The binder, an antibody Fv, covers a patch of the minor tail subunit made mostly of loops rich in threonine, glycine and alanine, with a short helix alongside. All structures and binding outcomes here are computed predictions, and none comes from an assay.

Target: MANLLYPKWKEALLQASANSSLTGTVKVALVDTGTYTYSASHEFLSSLSGVVGTAQTIGTKTYTNGVFDGADVTYTAVTGATVEALVFYIDTGTAGTSRLVAYIDTGVTNLPITPNGGDINLSFNVAGIFAL

Starting design: VH: QVQLVQSGAEVKKPGASVKVSCKASGYTFTTGQMSWVRQAPGQGLEWMGWISLNSGITSYNQKLQGRVTMTTDTSTSTAYMELRSLRSDDTAVYYCARQEDEDNEGFAYWGQGTLVTVSS VL: DIVMTQSPDSLAVSLGERATINCKSSQSLYFGYNKKDALTWYQQKPGQPPKLLIYWASTRESGVPDRFSGSGSGTDFTLTISSLQAEDVAVYYCQSLLSEDFTFGQGTKLEIK

Folding the sequences together gives this model.
């Protein structure tokens, strides 16, 4: 299973840093893995390349038993490269301070997907998106 | 057009607290960040911290951690900065500042500044 | 923590001549997100808040005269005023917008010689 949690997020969680909670605004970026390569050293959105379309806020979030889940996400009128992964991040209003949380390339309905100018609707596994 | 209007000048004694307000108009207060920057007389700019307007997440300059609290009130489009346990070297002009949008991350908008004087 | 170091601390330049201000960061300011450097320049005149001049190292803010330009990348950046005008007398600051540390340089005072 390729649910890769960013180590820098786990580091922030272990210290109870203010910029680590998933209770605020969490966004999901569509990512072309031909452009972006996950790195354990990546900490903020400033390191994320290959974003396709516009990142969307995930709603109806739950945290039960350390499992993060949320509502399906829709991306409107998407064009660009084939999307192979999702990156979840805490949105603080700027790329330099928005913390990367998770890199997800499995367990998502319709991934990988090549945009055709229409909407992209993503559904997550009923068991949740990722767990600590 | 975007404006940031700050509360008026304050005179405080050492050990007191000060709370400076920054009211935004002509801009959506629900996204982005508000930063606070201070400038002691004859000195440079010191970044104090930021607060996310959509989440309330804060990050403070470590040199001020434990003495500063930043908050917002979205119903009035107002950001606040409170500095506690004031010392004479906290005498400064305090500014609120923010980015124009996600494509321009420089601080395009600044409040007029609030002079806080700390003297016995 | 990011340290931003400007040079010189002050300079005097004759009207119509070129002024050059340098800024060095303790770490790279490169954003993979948009392939630009997160370095900004501000002008501050006495009694006024700072005014944004340049963002993303080299992009001029709207309304800023053509004589102001930014250059550099990574850790080394330069603000250039190609033909100094009397109204350019000010203190100039660079700032990092990388990470959670929005540190300013110490400032460079520019005067007319």
């Amino acid at each position: 299973m390729a649910n890769l949690l960013y180590p820098k997020w786990k580091e922030a969680l272990l210290q109870a840093s203010a910029n680590s909670s998933l209770t605020g605004t969490v966004k999901v970026a569509l990512v072309d893995t031909g452009t972006y390569t996950y790195s354990a050293s990546h900490e903020f959105l400033s390191s994320l390349s290959g974003v396709v379309g516009t990142a969307q806020t995930i709603g109806t979030k739950t945290y039960t038993n350390g499992v993060f889940d949320g509502a399906d996400v829709t991306y409107t009128a998407v064009t660009g490269a084939t999307v192979e992964a999702l990156v979840f991040y805490i949105d603080t209003g700027t790329a330099g301070t928005s913390r990367l949380v998770a890199y997800i390339d499995t367990g998502v309905t319709n991934l990988p997907i090549t945009p055709n100018g229409g909407d992209i609707n993503l559904s997550f596994n009923v068991a949740g998106i990722f767990a600590l | 057009q975007v404006q940031l209007v700050q509360s008026g000048a304050e005179v405080k004694k050492p050990g007191a607290s000060v709370k400076v307000s920054c009211k935004a108009s002509g801009y959506t207060f629900t996204t982005g960040q508000m930063s606070w920057v201070r400038q002691a007389p004859g000195q440079g700019l010191e970044w104090m911290g930021w607060i996310s307007l959509n989440s309330g997440i804060t990050s403070y300059n470590q040199k001020l951690q434990g003495r500063v609290t930043m908050t917002t009130d979205t119903s009035t489009s107002t950001a606040y900065m409170e500095l506690r346990s004031l010392r004479s070297d906290d005498t400064a002009v305090y500014y609120c500042a923010r980015q124009e949008d996600e494509d321009n991350e420089g601080f395009a908008y600044w409040g007029q500044g609030t002079l806080v004087t700390v003297s016995s | 923590d990011i340290v931003m170091t400007q040079s010189p601390d002050s300079l005097a330049v004759s009207l119509g001549e070129r002024a050059t201000i340098n800024c060095k960061s303790s770490q790279s300011l490169y954003f993979g997100y948009n392939k630009k450097d997160a370095l900004t320049w501000y002008q501050q005149k006495p009694g006024q808040p700072p005014k944004l001049l340049i963002y993303w190292a080299s992009t001029r803010e709207s309304g800023v005269p053509d004589r102001f330009s930014g250059s550099g990348s990574g850790t080394d950046f330069t603000l250039t005023i190609s033909s100094l005008q009397a109204e350019d007398v000010a203190v100039y600051y660079c700032q990092s917008l990388l990470s959670e540390d929005f540190t300013f340089g110490q400032g460079t005072k520019l005067e007319i010689k």

Numbering is sequential along each chain. H: and L: mark the binder's heavy and light chains, and unprefixed residues belong to the target.

## Candidate 1

H:Asn54 in CDR-H2 hydrogen-bonds to Thr25 and the Asp91 backbone, while L:Ser99 in CDR-L3 rests against Phe44. Briefly, what do H:N54T and L:S99L together do to predicted binding?

They impair it severely, leaving no reliable pose. Threonine may fall short of asparagine's partners, or leucine may crowd Phe44, but the effects cannot be separated.

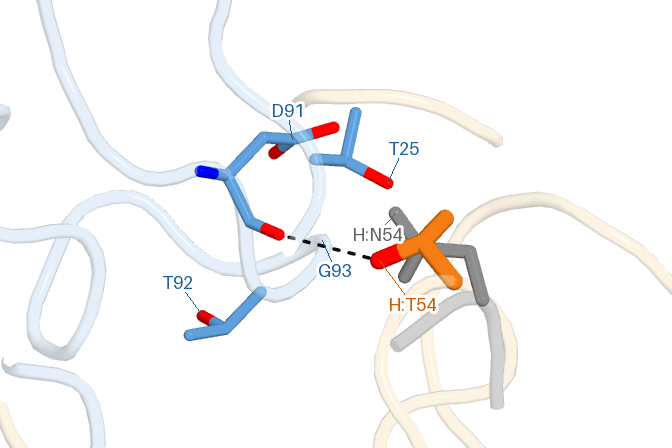
H:N54T near the target's Thr25 and Asp91, with the old side chain gray, the new one orange and target residues blue. Dashes in these pictures mark polar contacts in a single prediction; the text goes by what most predictions agree on, which may be fewer bonds.

## Candidate 2

L:S99H alone replaces the serine beside Phe44. Is it true that this would leave binding unaffected?

No, predicted binding drops sharply, and the binder cannot be placed with confidence. A ring may be too bulky here, so the starting design remains the running best.

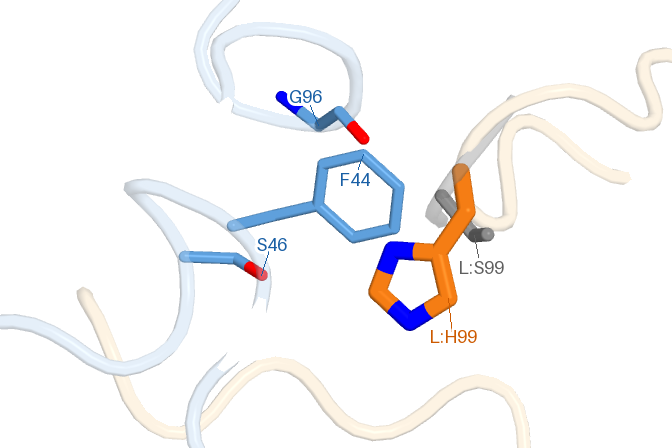
L:S99H with the target's Phe44, Ser46 and Gly96.

## Candidate 3

L:Tyr33 in CDR-L1 lies against Leu45, Ser46 and Ala95, and forms a backbone-to-backbone hydrogen bond with Ser46. In which direction does L:Y33F push predicted binding?

Steeply downward, with no trustworthy pose. Phenylalanine lacks only the hydroxyl, which had no identified hydrogen bond to the target, so the contacts do not explain the loss.

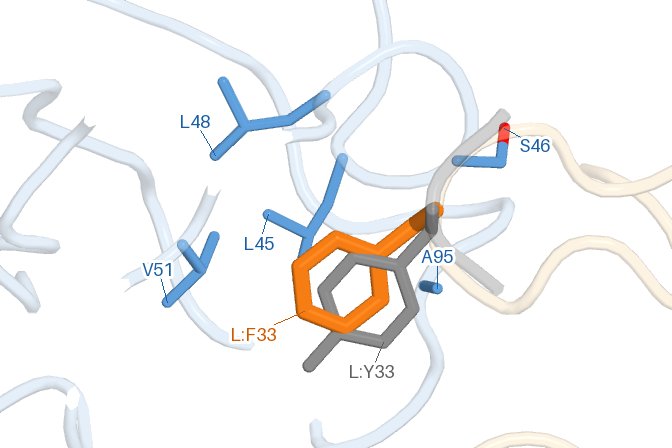
L:Y33F with the target's Leu45, Ser46 and Ala95.

## Candidate 4

L:Gly32, also in CDR-L1, hydrogen-bonds to Ser46 backbone to backbone. Hypothetically, would L:G32D make the binder worse or better?

Much worse, by prediction, and no convincing complex forms. A charged carboxylate may be hard to accommodate so close to the target's helix.

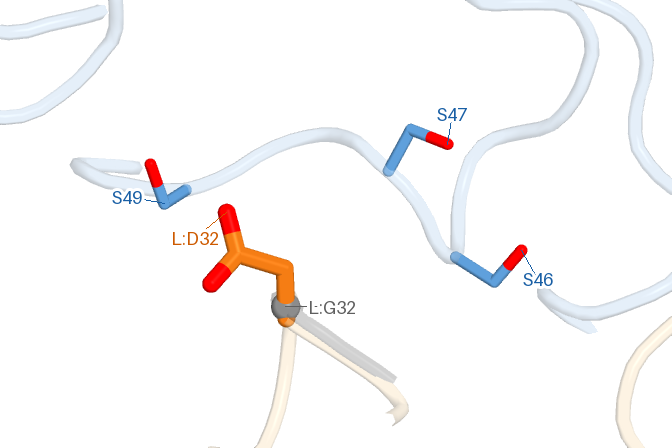
L:G32D with the target's Ser46, Ser47 and Ser49.

## Candidate 5

L:Phe102 in CDR-L3 presses against Thr97. In the computational model, does L:F102H tighten or loosen the complex?

It tightens the complex, and this candidate becomes the running best. Histidine only grazes Thr97, so added contact is not the explanation. A smaller, more polar ring may sit more comfortably beside this threonine-rich loop.

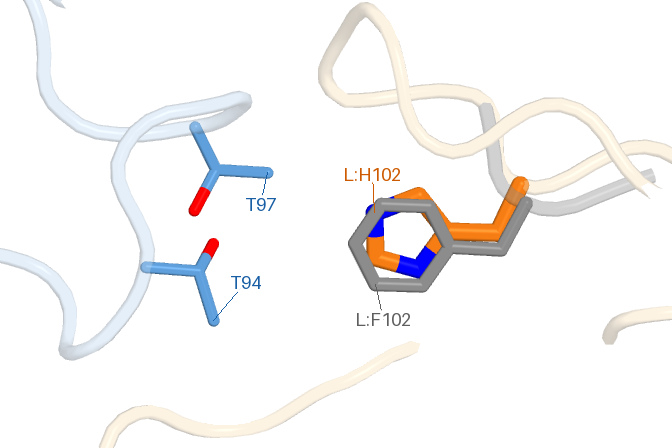
L:F102H with the target's Thr94 and Thr97.

## Candidate 6

In the running best, H:Ile57 in CDR-H2 contacts Ala18, Asn19 and Thr92, and L:Ser99 still meets Phe44. Does combining H:I57V with L:S99T weaken or strengthen binding?

It greatly weakens predicted binding, and the pose becomes uncertain. Valine shortens a nonpolar contact and threonine adds a branch beside Phe44; either could be responsible.

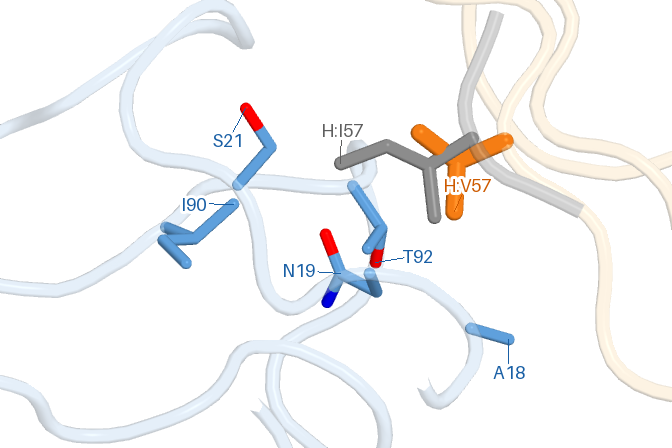
H:I57V with the target's Ala18, Asn19 and Thr92.

## Candidate 7

With L:His102 in place, L:Tyr33 touches Leu45, Ser46, Val51 and Ala95, and its backbone bonds to those of Ser46 and Leu48. Briefly, what does L:Y33F do to predicted binding now?

It impairs it badly, again without a dependable pose. The repeat suggests that the hydroxyl matters, perhaps by keeping a fairly exposed ring compatible with water.

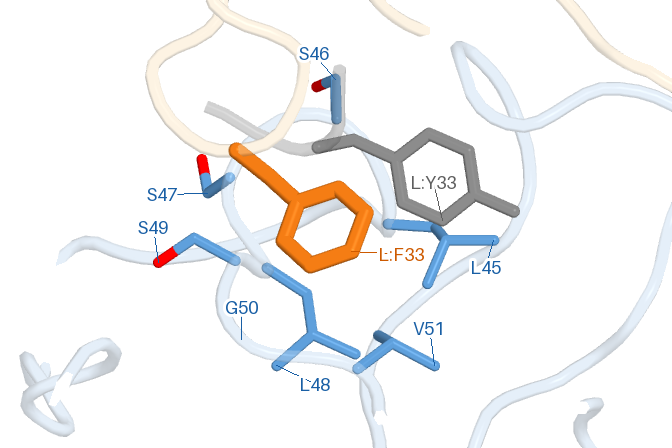
L:Y33F laid onto the earlier design's pose, with the target's Leu45, Ser46, Leu48 and Val51.

## Candidate 8

L:Phe31 in CDR-L1 sits against Ser46, Ala95 and Gly96, while L:Leu98 in CDR-L3 brushes Ser46 and Gly96. Is it true that L:F31Y with L:L98A would leave binding unaffected?

No, predicted binding rises, and both substitutions join the running best. L:Tyr31 keeps Ser46 and Gly96 but not Ala95, and L:Ala98 just reaches Gly96. Elsewhere, H:Glu105 gains contact with Thr94, while L:Glu100 leaves Thr97 and nears the like-charged Glu43. Hydrogen bonds from H:Gln33 to the Thr92 side chain and from L:Tyr33 to Leu48 disappear. These mixed changes do not clearly explain the gain, and neither substitution can take the credit alone.

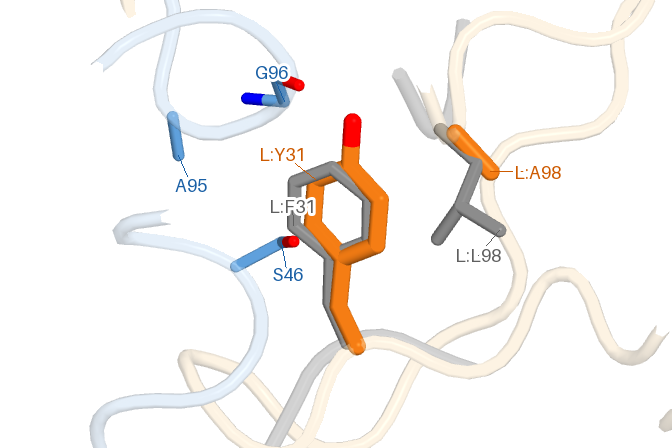
L:F31Y and L:L98A with the target's Ser46, Ala95 and Gly96.

## Candidate 9

L:Gly32 still makes its backbone hydrogen bond to Ser46. In which direction does L:G32A push predicted binding?

Upward, and the substitution is carried forward. Alanine keeps the bond and adds contact with Ser47, while L:Glu100 is no longer close to Glu43. Given the aspartate result, the site seems to have room for a small neutral group but not a larger charged one.

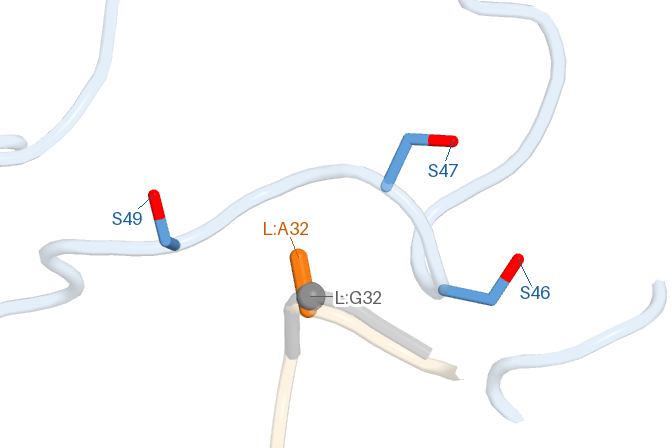
L:G32A with the target's Ser46, Ser47 and Ser49.

## Candidate 10

H:Ile57 now leans on Asn19 and Thr92. Hypothetically, would H:I57H make the binder worse or better?

Far worse in the prediction, which finds no secure placement. A flat, polar ring probably cannot reproduce the fit of isoleucine's branched hydrocarbon.

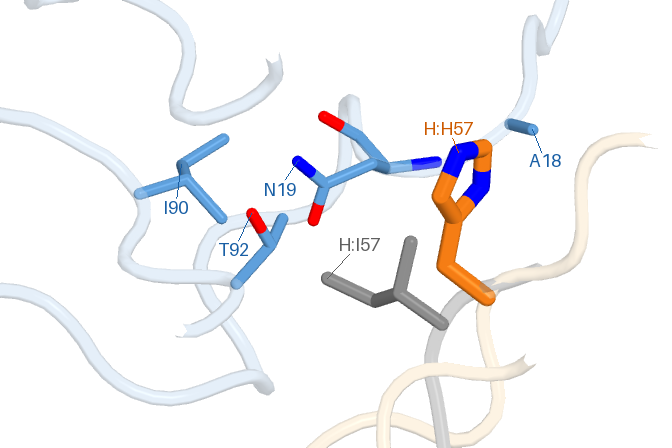
H:I57H with the target's Ala18, Asn19 and Thr92.

## Candidate 11

In CDR-H2, H:Ser52 nestles against Thr92 and hydrogen-bonds to its backbone, while H:Ser55 lightly touches Gly24, Thr25 and Asp91. In the computational model, do H:S52K and H:S55N together tighten or loosen the complex?

They loosen it drastically, leaving the pose unresolved. Lysine may be too long for serine's close approach to Thr92, although H:S55N could also contribute.

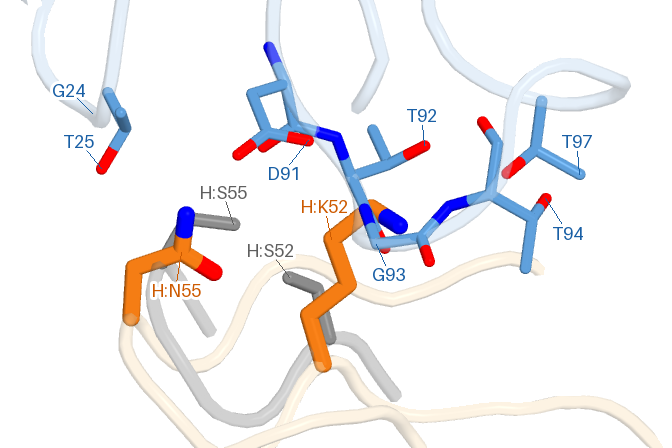
H:S52K and H:S55N laid onto the earlier design's pose, with the target's Gly24, Thr25, Asp91 and Thr92.

## Candidate 12

L:His102 makes only glancing contact with Thr97. Does L:H102Y weaken or strengthen binding?

It weakens predicted binding, so histidine stays. Tyrosine rests against Thr97 and hydrogen-bonds to Thr94, but H:Glu105 loses contact with Thr94 and L:Glu100 loses its salt bridge to Arg99. As perhaps with phenylalanine, the larger ring may gain local contact at the expense of the wider fit.

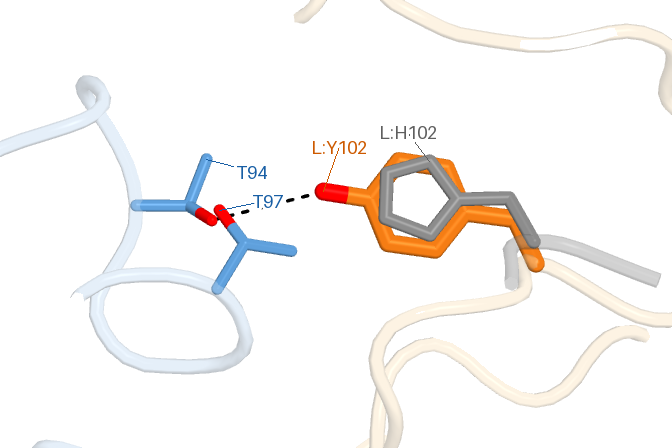
L:H102Y with the target's Thr94 and Thr97.

## Candidate 13

H:Ser52 holds the Thr92 backbone, and L:Ser99 now only skims Phe44, Gly96 and Thr97. Briefly, what do H:S52N and L:S99G together do to predicted binding?

They impair it heavily, and no credible pose emerges. Asparagine may crowd Thr92, or glycine may make CDR-L3 too flexible. If the glycine is responsible, smallness alone is not enough at that position.

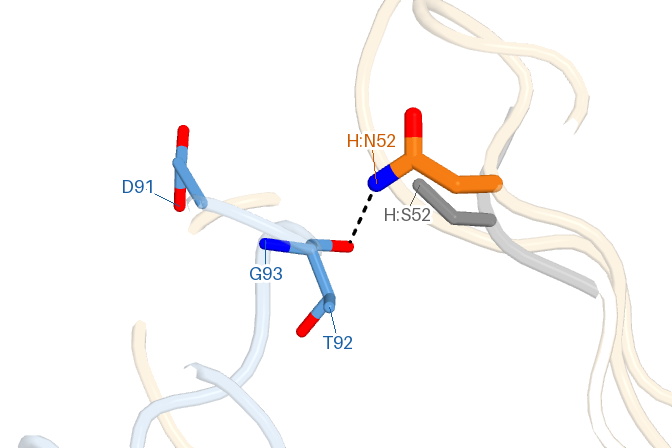
H:S52N with the target's Asp91, Thr92 and Gly93.

## Candidate 14

H:Asn54 hydrogen-bonds to Thr25 and Asp91, while L:Tyr33 lies against Leu45, Ser46 and Ala95 and keeps its backbone bond to Ser46. Is it true that H:N54S with L:Y33F would leave binding unaffected?

No, predicted binding falls steeply, with no well-defined pose. L:Y33F was already damaging by itself, so this says little about H:N54S.

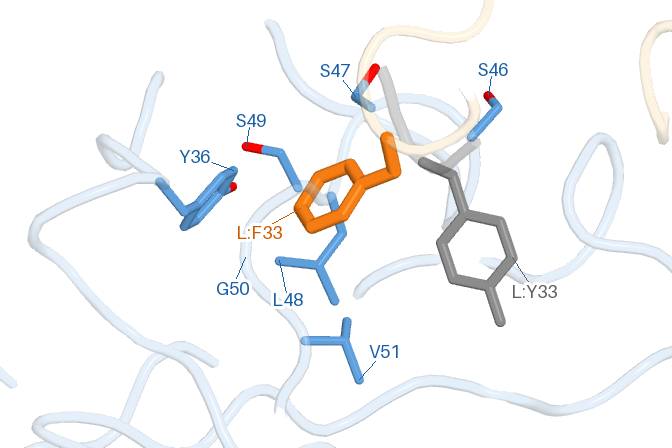
L:Y33F laid onto the earlier design's pose, with the target's Ser46, Leu48 and Val51.

## Candidate 15

H:N54K alone replaces the asparagine bonded to Thr25 and Asp91. In which direction does it push predicted binding?

Sharply downward. Lysine touches Thr25 but makes neither hydrogen bond, and its positive charge lands near Lys27. Lost bonds and charge repulsion probably both contribute.

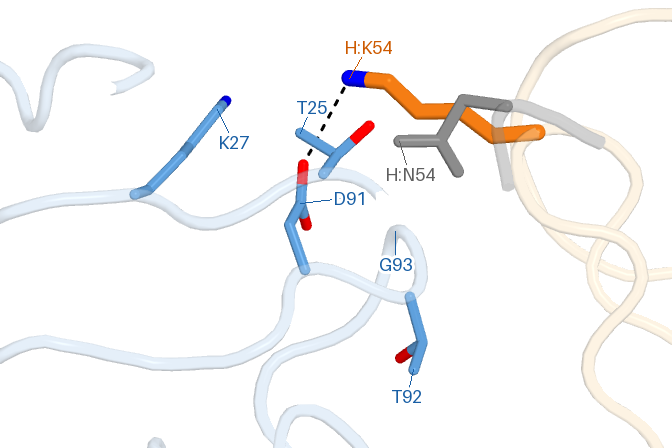
H:N54K with the target's Thr25, Lys27 and Asp91.

## What this target wants

The best design overall is candidate 9, carrying L:F31Y, L:G32A, L:L98A and L:F102H. It is predicted to bind far better than the starting design, with moderate confidence in its interface.

Final design: VH: QVQLVQSGAEVKKPGASVKVSCKASGYTFTTGQMSWVRQAPGQGLEWMGWISLNSGITSYNQKLQGRVTMTTDTSTSTAYMELRSLRSDDTAVYYCARQEDEDNEGFAYWGQGTLVTVSS VL: DIVMTQSPDSLAVSLGERATINCKSSQSLYYAYNKKDALTWYQQKPGQPPKLLIYWASTRESGVPDRFSGSGSGTDFTLTISSLQAEDVAVYYCQSLASEDHTFGQGTKLEIK

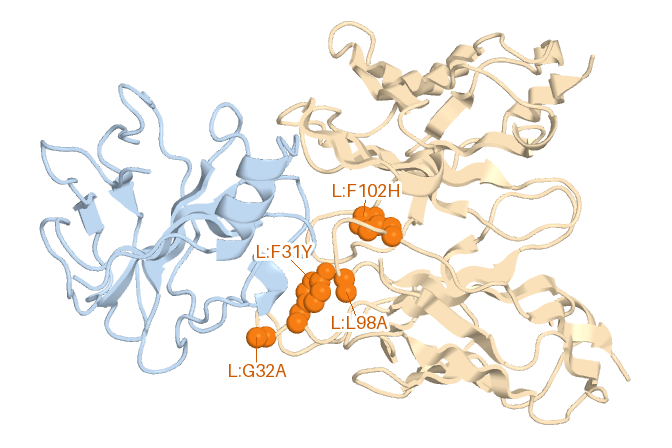
The whole final complex, with the target pale blue, the binder pale orange and side chains that differ from the start as orange spheres.

The predictions favor keeping the heavy chain's hold on the loop from Asp91 to Thr97. That means a small hydroxyl side chain at H:Ser52, a neutral amide bridging Thr25 and Asp91 at H:Asn54, and a branched hydrocarbon at H:Ile57. H:Gln33 and H:Glu105 add hydrogen bonds, H:Trp50 covers Thr92 and Thr97, and L:Glu100 engages Asn19, Phe44 and Arg99, though none of these was varied.

At the helix, the predictions favor a small neutral L:Ala32 and the hydroxyl-bearing ring of L:Tyr33, both bonded through their backbones to Ser46. L:Tyr31, which in the final model hydrogen-bonds to the Gly96 backbone, is supported only in combination with L:Ala98. In CDR-L3, the modest polar ring of L:His102 is preferred, and L:Ser99 is safest unchanged.

The predictions argue against aspartate at L:32, phenylalanine at L:33, lysine at H:54, histidine at H:57 or L:99, and larger rings at L:102. Bulkier residues at H:52 also look risky, although they were tried only alongside other substitutions.